The target was the CdiI immunity protein domain-containing protein of Roseimicrobium gellanilyticum, possibly a single domain of it.

Target sequence: MPRNMLTFRKDRWQGNGWPSIDIDPAEARYFPRLLAHLIATYGAAPTSVVETLDGYIADLTLLGTEVQVLLDTWTFSFAMPDESVRDRLLAELEQLPAEYFEDAASFSSDCFEAKFRRLAD

Starting nanobody, numbered sequentially along the chain: QVQLQESGGGLVQPGGSLRLSCAASGSDLSNVLMGWYRQAPGKQREPVAISISESDTVYAEPVKGRFTISRDNAQNKVYLQMNSLKPEDTAVYYCWLIDFELGLVSWGQGTQVTVSS

Here is the predicted structure of the unmutated complex.
């Protein structure tokens, strides 16, 4: 079995003061998978994606708030103004199966749904 | 410039099936997140299905087990097979994509699906 490739940490963006979730490693293949997770799980609405010099910035809305997702050579992170939404998203990410972002079955399996059904209670 | 054209919508009885198609032009689907949203009368748009790659797919809860998204990258098309249709599936279905190489988000014009006796 592959090892869990993603770790998530609480932080804050320096430029705008937004609470953030920092993600390691910063690899481009995980960027669309994170976006798909946010869209499918929270009904996130993507509004733009911008290619930067060495990465991407995507804007979405979810749970009534603005979210920005950043990927570059050294950084994979997303942030939003609402700290309680950040804390909820971080806690839910930490409960996902070890191979969630590696395994297609994790996106469409009962394991994915069971975790979010429990949190809705 | 990416253009999306949906087809395959129509009127169908409950329990029936439809297959929606979305033809993409101006985009190489190998670096594209694609999917379907729907909007029922008086409701907000909601996600239906997302194709991350030929093998990676995600479904919204109301359609799991009934709908299947697939893509044909050689033909630049994405499909939504809809089985066991219910009246609550009645909506305009929109194809959308995020093209990471071109740095853009694009939406189709929508195709009507009506499930009624």
């Amino acid at each position: 079995m592959p090892r869990n490739m993603l770790t998530f940490r609480k932080d804050r963006w320096q430029g705008n003061g937004w609470p953030s979730i920092d993600i390691d490693p910063a690899e481009a293949r995980y960027f669309p998978r994170l976006l798909a997770h946010l869209i499918a799980t929270y009904g996130a609405a993507p509004t733009s994606v911008v290619e930067t010099l060495d990465g991407y910035i995507a804007d979405l809305t979810l749970l009534g708030t603005e979210v920005q997702v950043l990927l570059d050579t050294w950084t994979f992170s997303f942030a939003m103004p609402d700290e309680s939404v950040r804390d909820r998203l971080l806690a839910e990410l930490e409960q996902l199966p070890a191979e969630y972002f590696e395994d297609a079955a994790s996106f469409s399996s009962d394991c994915f749904e069971a975790k979010f059904r429990r949190l809705a209670d | 410039q990416v253009q999306l054209q949906e087809s395959g919508g129509g009127l169908v009885q409950p329990g029936g099936s439809l297959r929606l198609s979305c033809a993409a032009s101006g985009s190489d689907l190998s670096n594209v997140l694609m999917g379907w949203y729907r909007q029922a009368p008086g409701k907000q748009r909601e996600p239906v299905a997302i194709s991350i790659s030929e093998s990676d797919t995600v479904y919204a809860e109301p359609v799991k087990g009934r709908f299947t998204i697939s893509r044909d990258n050689a033909q630049n098309k994405v499909y939504l097979q809809m089985n066991s249709l219910k009246p609550e599936d009645t909506a305009v279905y929109y194809c959308w994509l995020i093209d990471f190489e071109l740095g853009l988000v694009s939406w189709g014009q929508g195709t009507q699906v009506t499930v009624s006796s």

The structures and binding outcomes here are all predictions, with no experimental affinity measurements behind them.

Round 1 tested L33F in the binder's CDR1, where the leucine only grazed target P32, L35, A36 and I39. By the model's reckoning, the variant was a weaker binder than its parent, the starting design, which was kept. The ring lay against target P32, A36 and F112, but the binder shifted on the target, suggesting that the extra bulk did not fit the existing arrangement.

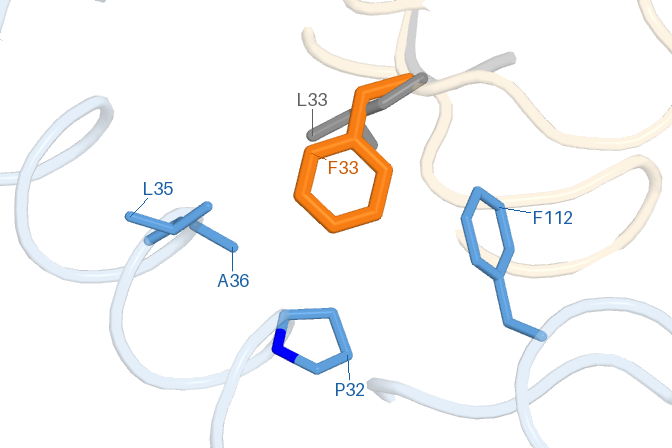
L33F near target P32, L35, A36 and F112, with the old binder laid onto the new pose, the old side chain gray, the new one orange and target residues blue. Here and below, any dashes link polar atoms that lie close in one sampled model; only those that persist from model to model count as bonds in the text.

Round 2 made N31D, at a CDR1 asparagine with no consistent target contact. The substitution probably left predicted binding about as tight as before, and it was not adopted. The aspartate reached target C111, but that side chain offers no complementary charge, which may be why the contact brought no benefit.

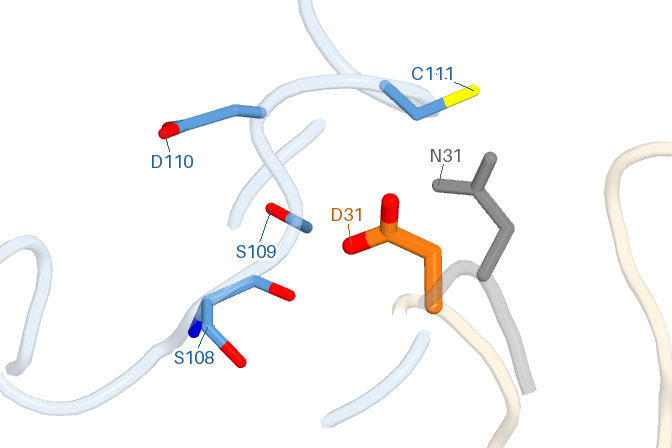
N31D with target S108, S109, D110 and C111, the old binder laid onto the new pose.

Round 3 combined I52A+F100I. The binder's I52, in CDR2, had rested against target R33, A36 and F107, and its F100, in CDR3, against target F31, P32, L35, V49 and Y56. Predicted engagement of the target waned, and the parent stayed. The variant could not be placed reliably. Both substitutions removed nonpolar surface, a plausible cause, though their effects could not be separated.

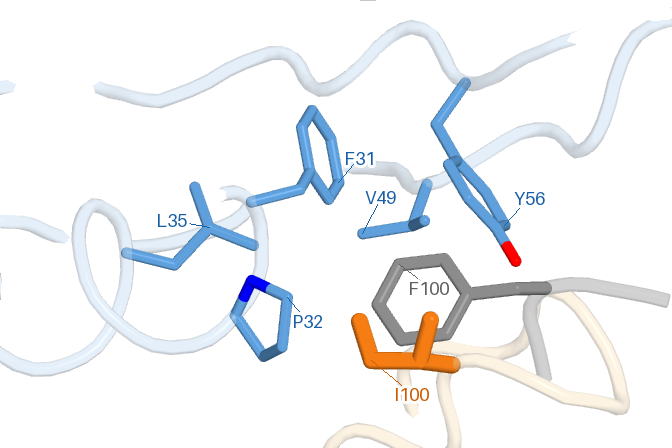
F100I with target F31, P32, L35, V49 and Y56.

Round 4 tried F100E alone, replacing the ring that sat among target F31, P32, L35, V49 and Y56. The model rated this a far weaker binder than the parent, and it was dropped. No dependable bound structure emerged. Burying a carboxylate in so hydrophobic a pocket would likely cost it its water without supplying a counter-charge.

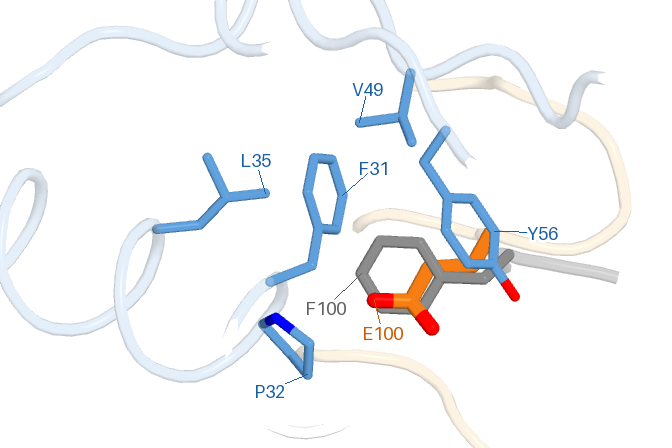
F100E with target F31, P32, L35, V49 and Y56.

Round 5 made D99S in CDR3, where the aspartate just brushed target V49. Binding was predicted to be about as tight, so the parent remained. The serine made no lasting target contact, while binder L33 settled against target P32. Position 99 seemed to contribute little directly.

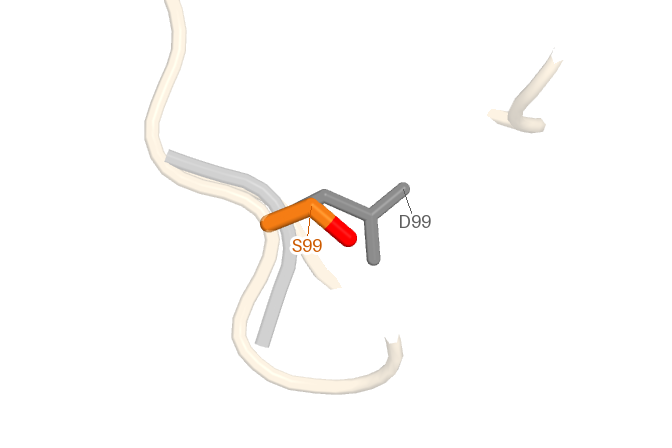
D99S, with the old binder laid onto the new pose and no target residue near enough to draw.

Round 6 tested I98D, at a CDR3 isoleucine nestled against target P46 and V49. Computed engagement weakened, and the substitution was discarded. The aspartate only skimmed target T47 and V49. A short, charged side chain was presumably a poor cover for the nonpolar proline and valine.

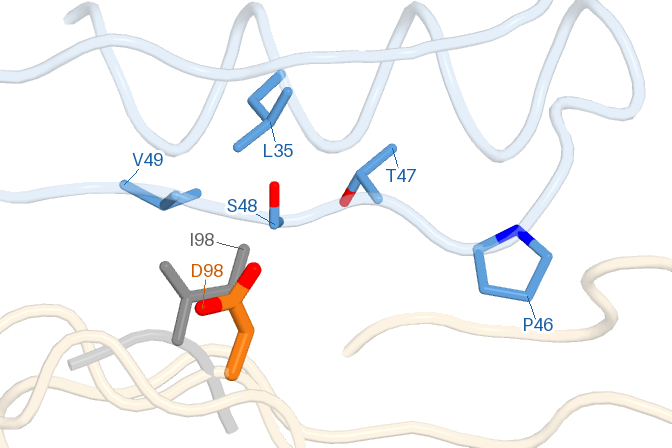
I98D with target L35, P46, T47, S48 and V49.

Round 7 paired T57L+I98T. Binder T57, in CDR2, had no regular target contact, while I98 lay against target P46 and V49. By the model's reckoning, the variant bound less well than the parent, which was retained. L57 also stayed clear of the target, and T98 kept only faint contact with P46 and V49. The smaller, more polar residue at 98 was the likelier cause, in line with I98D, though it was not isolated.

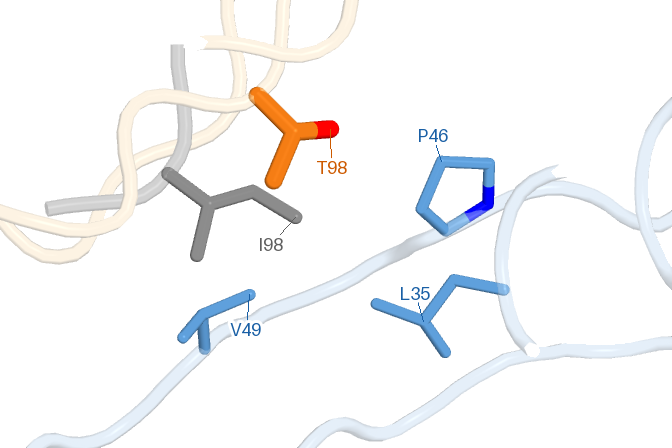
I98T with target L35, P46 and V49.

Round 8 made F100V, again changing the ring surrounded by target F31, P32, L35, V49 and Y56. This probably left the binder holding less tightly, according to the prediction, and it was set aside. The valine retained only target Y56. Hydrophobicity alone was apparently insufficient without the size to span the pocket.

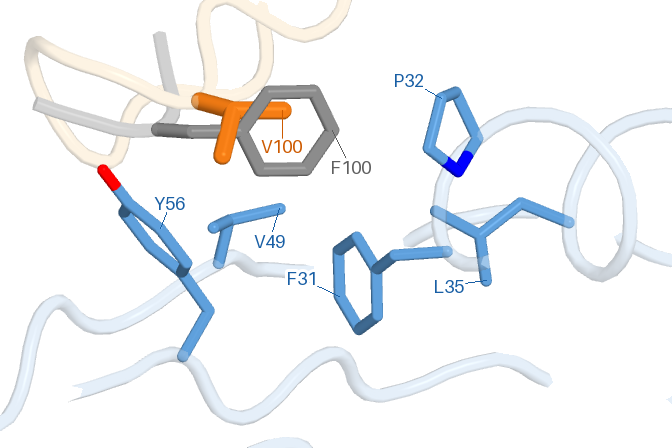
F100V with target F31, P32, L35, V49 and Y56.

Round 9 combined S55T+L104F. Binder S55, in CDR2, made no stable target contact, and L104, in CDR3, grazed target V49. Predicted engagement persisted essentially unchanged, and neither substitution was kept. T55 brushed target A105, F104 still only grazed V49, and binder D56 came near the like charge of target D103. Both substituted positions seemed too peripheral for added bulk to help.

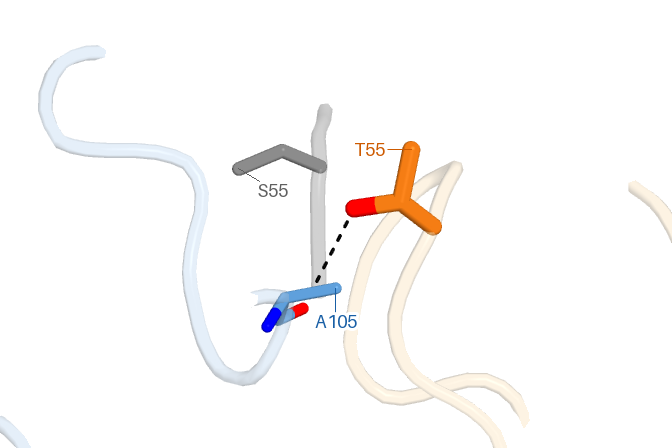
S55T with target A105.

Round 10 tested S55H+F100W, changing the same non-contacting serine and the ring held by target F31, P32, L35, V49 and Y56. The model judged the variant about as good a binder as the parent, which stayed in place. H55 remained off the target. W100 kept most of the pocket, trading target P32 for F112, which suggested that another large aromatic could serve here.

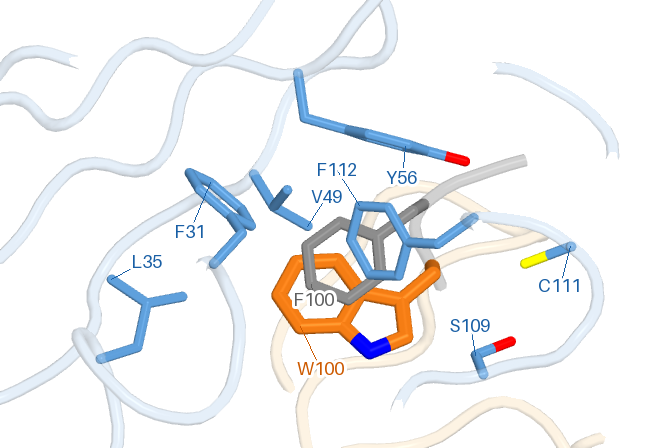
F100W with target F31, L35, V49, Y56, S109, C111 and F112.

Round 11 made G103N in CDR3, where the glycine had only glancing contact with target V49. Binding was predicted to be tighter, and the variant became the parent. The asparagine lay against target E51 and hydrogen-bonded to it. Binder F100 gained a backbone hydrogen bond to target Y56 while losing contact with P32. The gain plausibly came from offering the glutamate an amide donor where there had been no side chain.

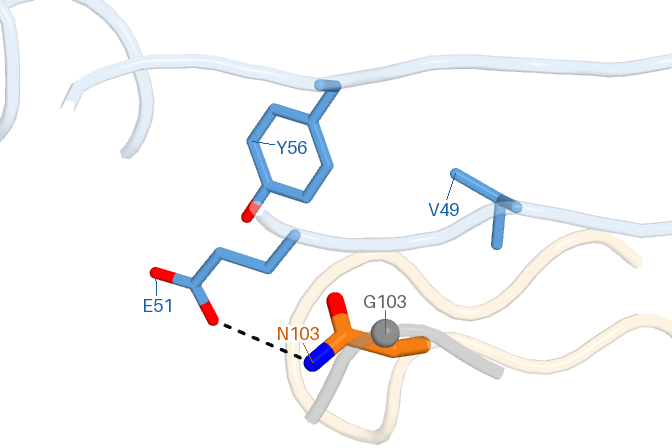
G103N with target V49, E51 and Y56.

Round 12 introduced S53H+I98R. Binder S53, in CDR2, lightly touched target A105 and S106, and I98 covered target P46 and V49. Modelled engagement fell sharply, so the G103N parent was kept. The variant had no trustworthy placement on the target. A long, charged arginine on that nonpolar patch fitted the earlier losses with polar residues at 98, but the histidine may have contributed.

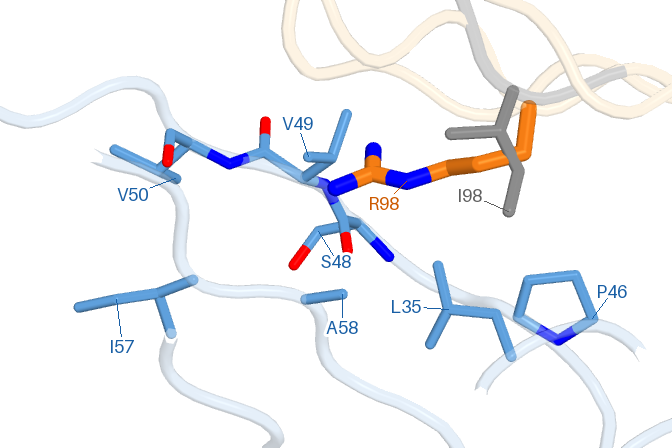
I98R with target L35, P46, S48, V49, V50, I57 and A58, the variant laid onto the earlier design's pose.

Round 13 combined L33F+I52F. In this parent, binder L33 contacted target L35, and I52 contacted target R33, A36 and F107. By the model's reckoning, the variant was a far stronger binder, and it became the parent, with N103 carried along. F33 met target P32, A36 and F112, while F52 lay along target A36, I39 and A40. Binder N31 gained target F112, and binder F100 gained target P32 and F116 but lost its backbone bond to Y56. Binder I50 and W107 lost contact with target A40 and P46, respectively.

The small alanines on this target helix probably left room for broad, flat rings. Since L33F alone had lowered predicted binding in the starting design, its value may have depended on F52, N103 or both. Neither ring could be credited separately.

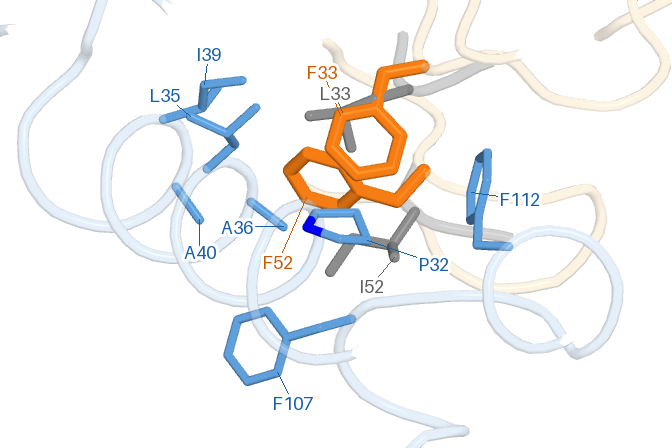
L33F+I52F with target P32, L35, A36, I39, A40, F107 and F112.

Round 14 tested F52L+W96I. Binder F52 spanned target A36, I39 and A40, and W96, in CDR3, leaned on target I39 and P46. The pair probably left binding far looser, going by the prediction, and was rejected. L52 kept only A36 and I96 only P46, so neither covered I39. Binder D56 also lost target S106, binder I98 lost target V49, and binder N103 lost a hydrogen bond that it made to target K115 in the parent. Uncovering I39 was a likely cost, though the share of each substitution was unknown.

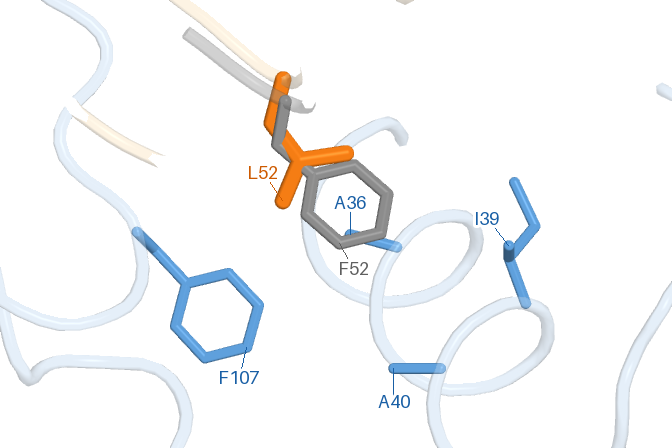
F52L with target A36, I39, A40 and F107.

Round 15 made N31G+F52L. Binder N31 now rested against target C111 and F112, and F52 against target A36, I39 and A40. Predicted engagement declined, leaving the parent in place. The glycine made no sustained contact, L52 again reached only A36, and binder I98 lost target V49. The recurring loss of I39 and A40 suggested that leucine could not cover the helix as the ring did, although removing the asparagine may also have mattered.

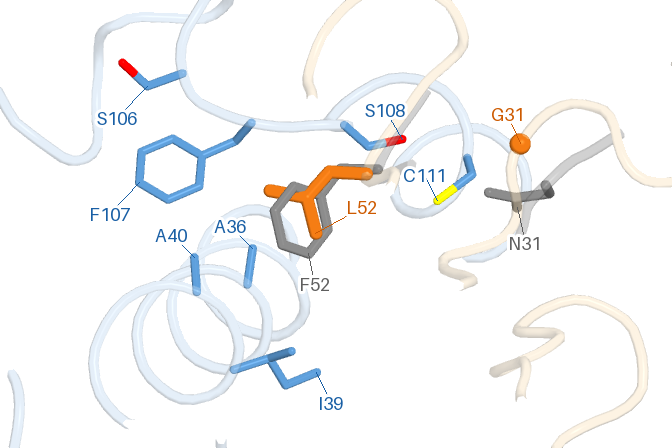
N31G+F52L with target A36, I39, A40, S106, F107, S108 and C111.

Round 16 combined V32I+F52I. Binder V32, in CDR1, grazed target F112, while F52 covered target A36, I39 and A40. The model made this a much weaker binder than the parent, and it was not carried forward. I32 still only grazed F112, and I52 held only A36. Binder F100 exchanged target P32 for V49 and K115, binder N31 lost target F112, and binder N103 lost its hydrogen bond to target E51. The result again pointed to the ring at 52, with the caveat that V32I was never tested alone.

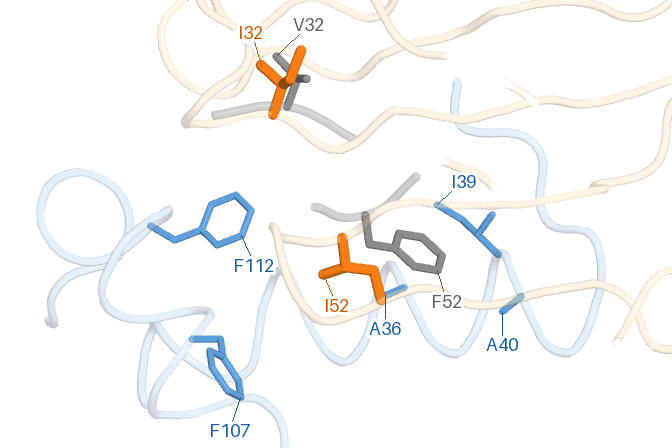
V32I+F52I with target A36, I39, A40, F107 and F112.

Round 17 tested F33L+N103G, restoring starting residues at both positions. Binder F33 had contacted target P32, A36 and F112, and N103 had hydrogen-bonded to target E51 and K115. Binding was predicted to be far less tight, and the parent stood. L33 retained only A36, and G103 merely skimmed target V49, V50 and E51. The binder shifted, with its N31, Y37 and V58 losing target F112, A45 and A40, respectively. F52 was apparently not enough without the neighboring ring, the polar anchor or both.

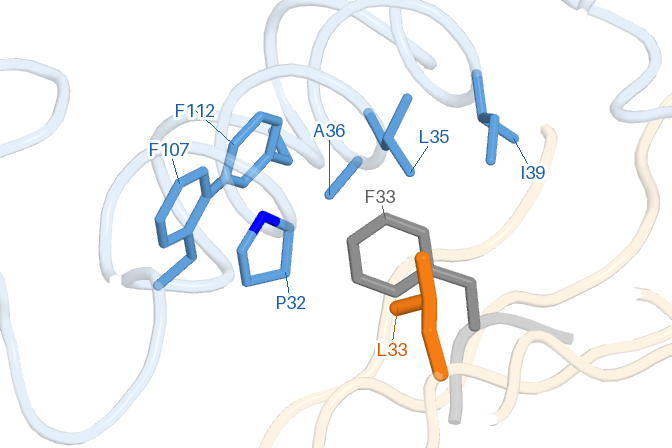
F33L with target P32, L35, A36, I39, F107 and F112.

Round 18 made F100L. In this parent, the ring sat among target P32, L35, F112 and F116, with a backbone hydrogen bond to target K115. Computed engagement dropped steeply, and the substitution was discarded. The leucine touched target P32, V49 and F116 but lacked the L35 and F112 contacts and the backbone bond. Binder N31 and D56 also lost target F112 and S106, respectively. As with valine, an aliphatic side chain seemed unable to fill the space of an aromatic one.

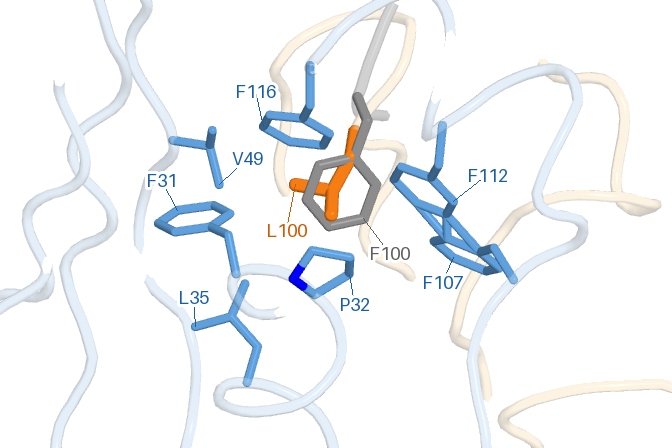
F100L with target F31, P32, L35, V49, F107, F112 and F116.

The best design was the round 13 variant, carrying L33F+I52F+G103N. It was predicted to bind far better than the start, with moderate confidence in the modelled interface.

Final sequence: QVQLQESGGGLVQPGGSLRLSCAASGSDLSNVFMGWYRQAPGKQREPVAISFSESDTVYAEPVKGRFTISRDNAQNKVYLQMNSLKPEDTAVYYCWLIDFELNLVSWGQGTQVTVSS

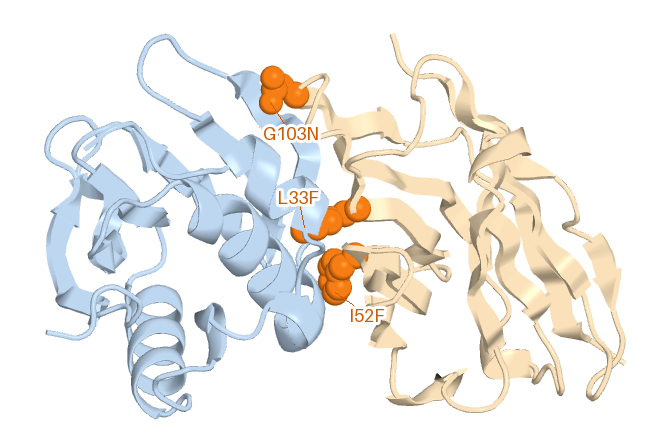
The whole final complex, with the target pale blue, the binder pale orange and the side chains that differ from the start as orange spheres.

The predictions favored broad aromatic coverage of the target's hydrophobic helical surface. Binder position 100 needed a large ring among target P32, L35, F112 and F116; tryptophan appeared tolerable in the starting design. Phenylalanines at binder 33 and 52 were favored together, in the presence of N103, covering target P32, A36, I39, A40 and F112. Binder 98 did best with nonpolar isoleucine against target P46 and V49, and binder 103 with asparagine hydrogen-bonding to target E51 and K115.

Binder W96 on target I39 and N31 on target C111 and F112 looked worth keeping, although neither was changed alone in the final design. Binder Y37, V105 and W107 also lined the target segment from A44 to V49, but were never varied. Substitutions at binder 55, 99 and 104 offered no predicted gain. The predictions argued against charged or polar side chains at 98, glutamate or aliphatic residues at 100, shrinking the ring at 52, and adding the ring at 33 on its own.